# Mutating a nanobody against pullulanase

The surface that this nanobody covered on pullulanase from Bacillales was a stretch of β-sheet bordered by loops. Its strands displayed acidic, basic and hydrophobic side chains close together. All structures and binding effects described here were predicted by computation, not measured in a laboratory.

Target sequence, possibly a single domain of the enzyme: MKITSYEVDKLNDPTGIITGDRYEFLLGLEVPEDDELFDENNSLDLRVILVVEETEARIVQYHFLNRSNGKVLDFGLEDEEEAVVLAFCKEHYNSK

Starting nanobody: EVQLVESGGGLVQAGGSLRLSCVASGIGARLLLMAWYRQPPGNERDWVATIVRSRPTYADSVKGRFTVSRDNAKNTLYLQMNSLEPEDTATYYCWDQDNEIWGQGTLVTVSS

Residues are numbered sequentially along each chain, not by an antibody scheme. At the start, the binder's CDR1 loop rested L32 on target L11, and L33 on target R47 and H63. In CDR2, R53 and R55 formed salt bridges with acidic target residues, while in CDR3, D98 paired with target R47.

## R30->Q + R53->S

Bearing R30->Q + R53->S, the binder was predicted to bind more strongly than the starting design. Binder R30 had sat near the like charge of target R22, whereas Q30 hydrogen-bonded to the backbone of target N12. S53 replaced the arginine's salt bridges to target E7 and D9 with hydrogen bonds, and binder V52 took over its packing against target L26. Either mutation could have supplied the gain, and both were carried forward.

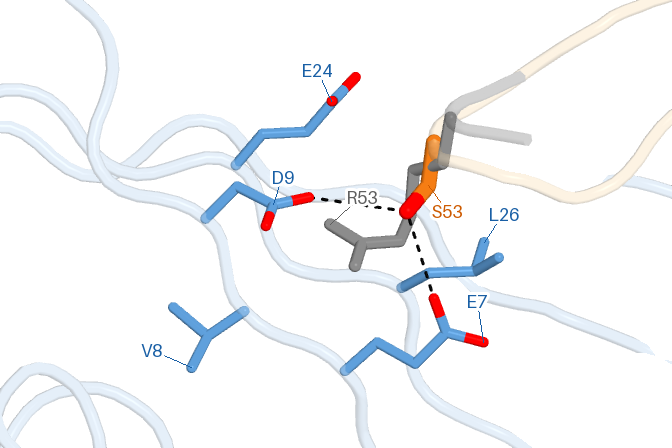
R53->S near target E7, D9 and L26, with the old side chain gray, the new one orange and target residues blue. Throughout, dashed lines are the polar contacts of just the one model drawn; the description keeps to bonds found in a majority of the models.

## Q30->R + L33->F

The binder with Q30->R + L33->F underperformed the best design so far in predicted binding. R30 gave up the hydrogen bond to target N12 and only grazed that loop. F33 kept the leucine's contacts and also reached target L65 and V72, but CDR3 lost packing against target H63 and Q61. The larger ring may have crowded its neighbours, although its effect was not isolated.

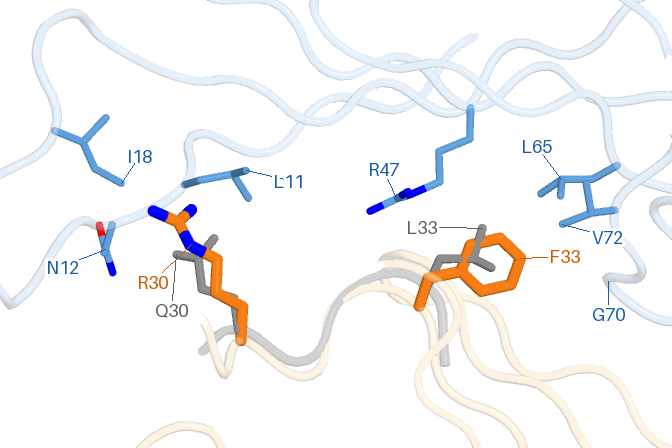
L33->F and Q30->R with target L11, N12, R47, L65 and V72.

## Q30->T + V52->H + Q97->R

The computed effect of Q30->T + V52->H + Q97->R, judged against the best design so far, was a large reduction in binding. No reliable bound arrangement emerged. The replaced residues had contacted the target at N12, L26, and H63 with V72, respectively. With all three CDRs altered together, no single mutation could be blamed.

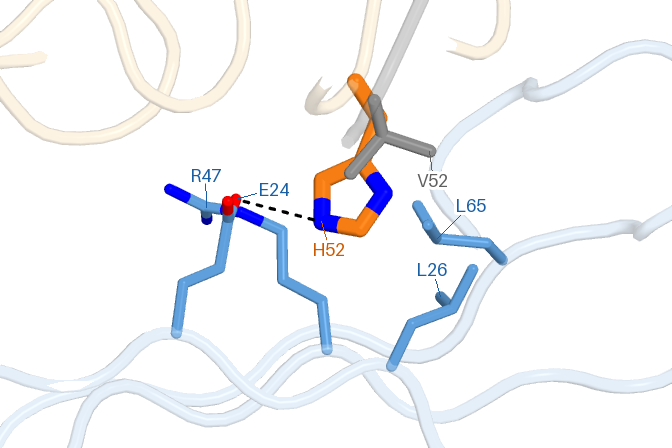
V52->H among target E24, L26, R47 and L65.

## G28->I + L32->R + L33->K

In the predictions, G28->I + L32->R + L33->K appeared to impair binding severely, leaving the nanobody's placement uncertain. Binder G28 had merely brushed target T15, but the leucines had packed against target L11, R47 and H63. Replacing them with positive side chains near target R47 plausibly traded hydrophobic contact for repulsion.

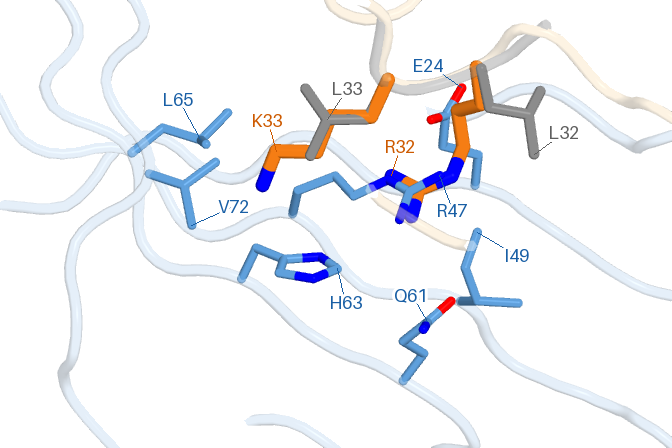
L33->K and L32->R, laid onto the earlier design's pose, near target E24, R47, I49 and H63.

## R55->T

R55->T amounted to a major downgrade in predicted binding. In CDR2, R55 had formed a salt bridge with target D45, despite lying near the positive target R67. With threonine, the complex could not be modelled with confidence. The long, charged side chain apparently helped to anchor this version of the loop.

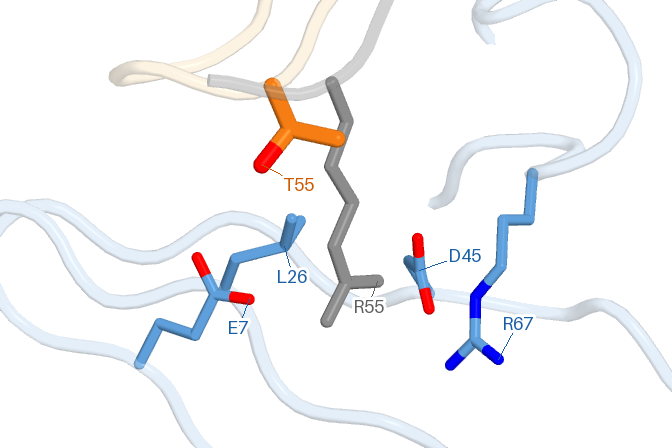
R55->T beside target E7, L26, D45 and R67.

## L33->E

The L33->E variant was predicted to associate far less readily than the best design so far, and it had no dependable pose. Glutamate might seem a natural partner for target R47, but binder L33 had been packing against that residue and target H63. Arginine and histidine offer packing surfaces as well as polar groups, and burying a carboxylate there probably cost more than it returned.

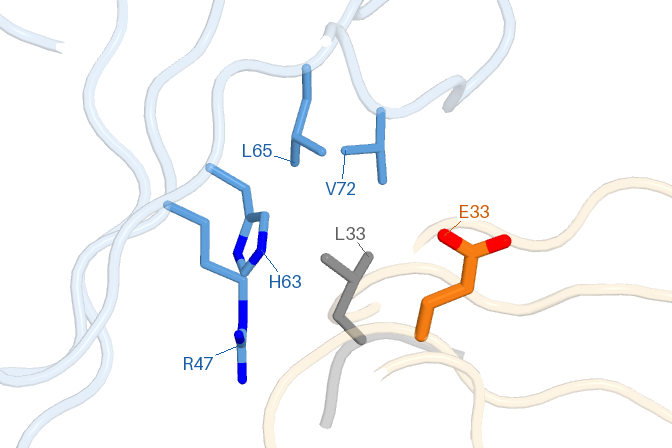
L33->E facing target R47, H63, L65 and V72.

## Q30->R + P56->L

With Q30->R + P56->L, the binder's predicted strength was about unchanged. R30 lost the hydrogen bond to target N12 and again approached target R22, while binder D98 gained a hydrogen bond to target Q61. Neither proline nor leucine at CDR2 position 56 made lasting contact. Small effects may have cancelled, and the mutations were not kept.

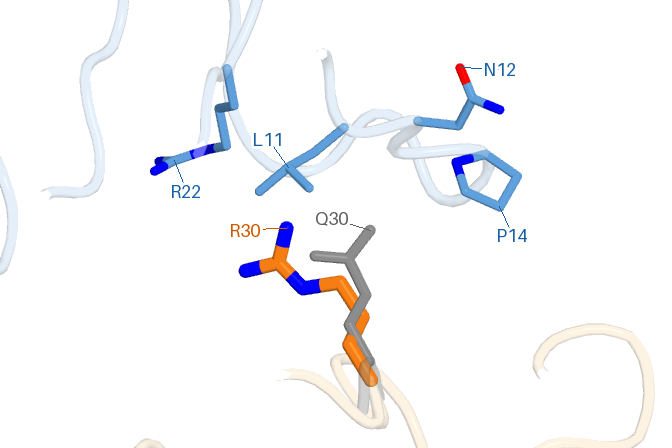
Q30->R near target L11, N12, P14 and R22.

## T57->R

The binder with T57->R fell short of the best design so far in computed binding. In CDR2, T57 had hydrogen-bonded to the backbone of target N69 and G70. Arginine still packed there but bonded to the backbone of target R67 instead, and binder S53 lost its hydrogen bond to target E7. A short hydroxyl-bearing residue seemed to suit this target loop better.

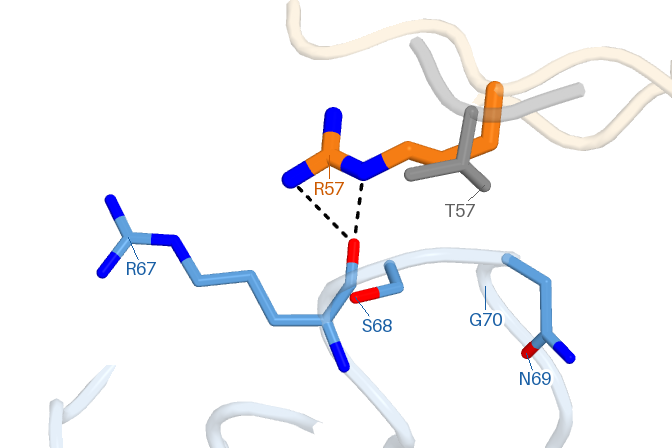
T57->R against target R67, S68, N69 and G70.

## T50->Q + S54->N

The modelled effect of T50->Q + S54->N, both in CDR2, was a reduction in binding. Q50 preserved the threonine's packing and backbone hydrogen bond at target G70, while N54 lost a marginal contact with target E7. Binder V52 moved from target L26 to R47, and the hydrogen bonds from binder Q30 to target N12 and binder S53 to target E7 disappeared. The cost therefore seemed largely indirect.

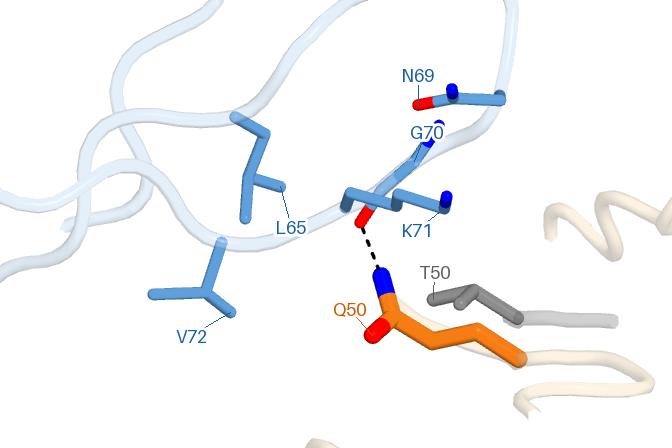
T50->Q beside target L65, N69, G70 and V72.

## R55->P

R55->P appeared to weaken predicted binding greatly. Proline lost the salt bridge to target D45 and scarcely reached target R67. The nanobody shifted, and its T50, S53 and T57 lost contacts with target G70, E7 and N69, respectively. Because proline restricts the backbone, it may have distorted CDR2 as well as removing a charge.

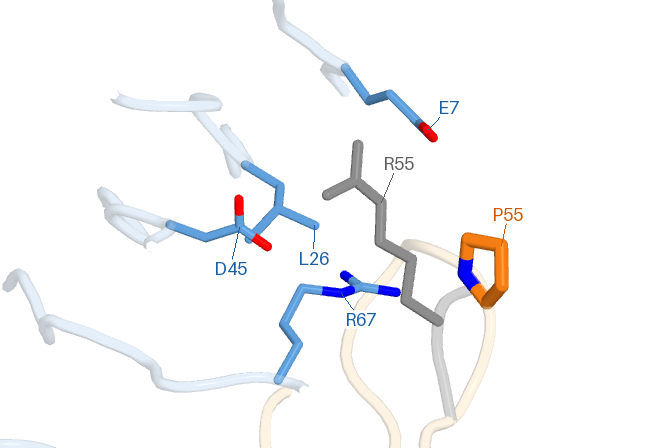
R55->P with target E7, L26, D45 and R67.

## Q97->L

Q97->L was a downgrade in expected binding. In CDR3, glutamine had lain against target H63 and V72, but leucine retained only V72. Binder S53 also lost its hydrogen bond to target E7. Greater hydrophobicity apparently could not replace the reach of the unbranched glutamine.

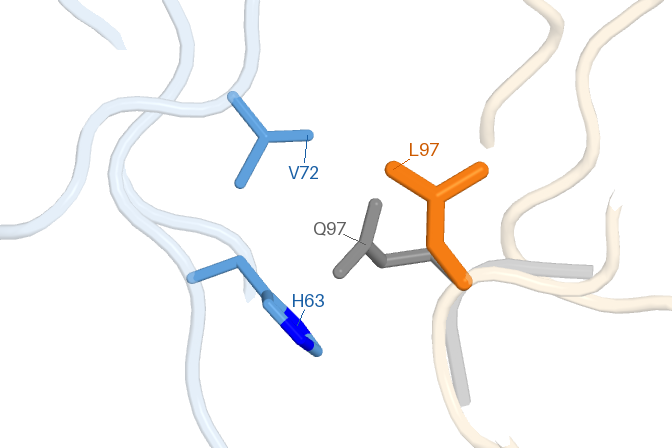
Q97->L next to target H63 and V72.

## Q30->E

The Q30->E variant was predicted to associate more readily than the best design so far. In place of the hydrogen bond to target N12, E30 formed a salt bridge with target R22 and packed against target P14. Glutamine and glutamate are nearly the same size, so charge complementarity was the likely cause. E30 was carried forward alongside S53.

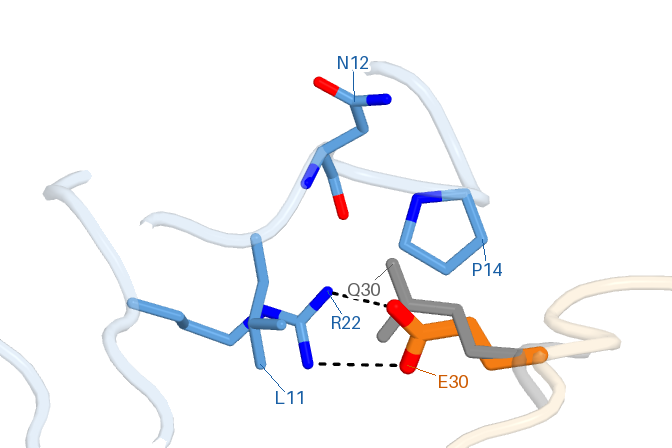
Q30->E near target L11, N12, P14 and R22.

## L32->K

Bearing L32->K, the binder was predicted to bind far less strongly than the new best design. Lysine still touched target L11 and also reached target I49. However, binder E30 moved from target P14 toward L11 and the like charge of D13, and binder Q97 left target H63. A charge amid these hydrophobic target residues probably unsettled CDR1.

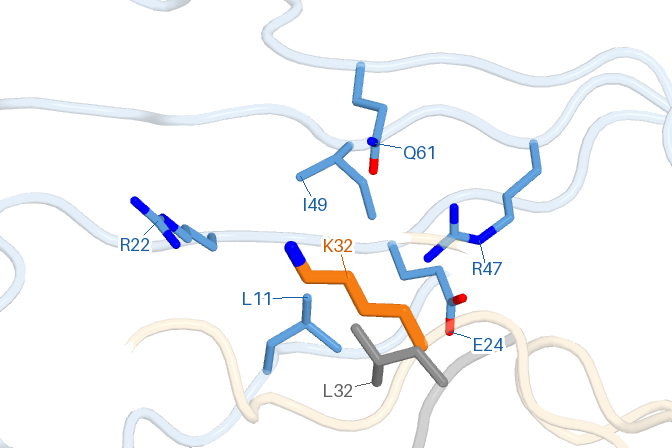
L32->K among target L11, R22, E24, R47 and I49.

## R55->T with E30 present

The binder with R55->T, now also carrying E30, greatly underperformed the best design so far in predicted binding. In that design, R55 had formed salt bridges with target E7 and D45 and packed against target L26. Threonine again yielded no trustworthy pose, suggesting that the salt bridge from E30 could not compensate.

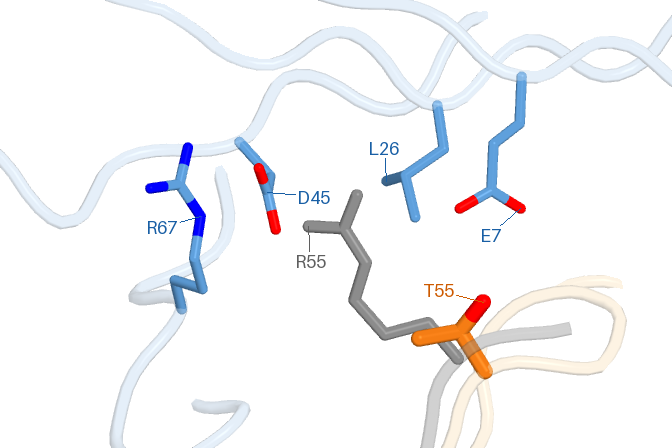
R55->T, laid onto the earlier design's pose, beside target E7, L26, D45 and R67.

## R55->T + T57->S + E100->K

The predicted effect of R55->T + T57->S + E100->K, judged against the best design so far, was an improvement in binding. T55 gave up the salt bridges but hydrogen-bonded to target E7 and stayed against target L26. S57 packed against target R67, which T57 had by then only skimmed. Binder L32 and framework W47 gained contacts with target E24 and S68, respectively, while binder T50 lost its packing at target G70.

Since R55->T alone had been so damaging, one or both companions must have changed the balance. CDR3 position 100 made no persistent contact before or after, so contacts could not explain any role for K100, though longer-range attraction to this acidic target was possible. All three mutations were kept.

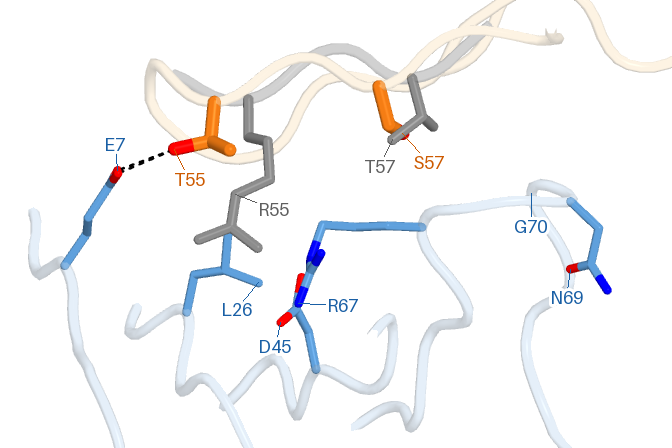
R55->T and T57->S with target E7, L26, D45, R67, N69 and G70.

## T55->Y + Q97->T

T55->Y + Q97->T appeared to impair computed binding relative to the best design so far. Y55 kept the threonine's contacts and added packing against target E7, but the shorter T97 no longer reached target V72. Binder L32 also left target E24, and binder D98 lost its hydrogen bond to target Q61. Shortening residue 97 was a plausible cause, though the mutations were not tested separately.

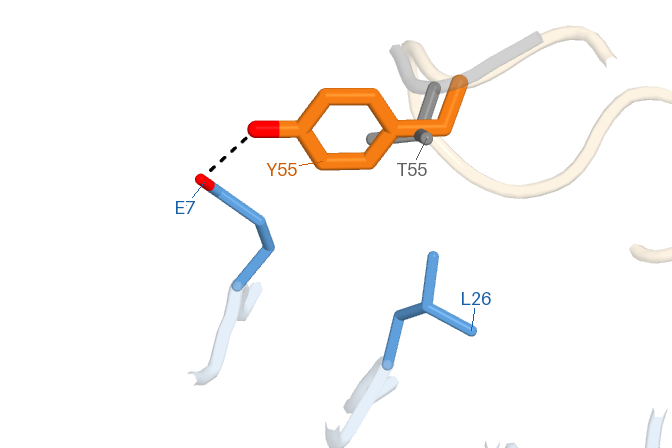
T55->Y beside target E7 and L26.

## What the predictions favored

The best design overall carried R30->E + R53->S + R55->T + T57->S + E100->K. It was predicted to bind far more strongly than the starting nanobody, with a confidently modelled interface.

Final sequence: EVQLVESGGGLVQAGGSLRLSCVASGIGAELLLMAWYRQPPGNERDWVATIVSSTPSYADSVKGRFTVSRDNAKNTLYLQMNSLEPEDTATYYCWDQDNKIWGQGTLVTVSS

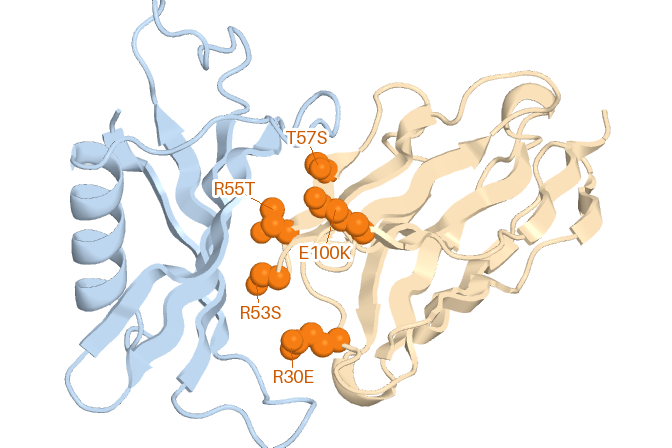
The whole final complex, with the target pale blue, the binder pale orange and side chains that differ from the start as orange spheres.

In CDR1, the predictions favored an acidic residue at 30, opposite target R22, and leucines at 32 and 33, covering target L11, E24, R47, H63 and L65. In CDR3, they favored glutamine at 97, spanning target H63 and V72. Binder D98, paired with target R47, and W47, against the target's S68 to G70 loop, also carried the interface but were never varied.

In CDR2, the favored arrangement placed V52 against target E24 and L26, with small hydroxyl-bearing residues at 53, 55 and 57 meeting target D9, E7 and R67. Threonine at 55 was favored only in the company of S57 and K100, and without them arginine fared much better. The predictions argued against charged residues at 32 or 33, proline at 55, arginine at 57 and leucine at 97. More generally, they disfavored side chains that gained contacts of their own while their neighbours lost theirs.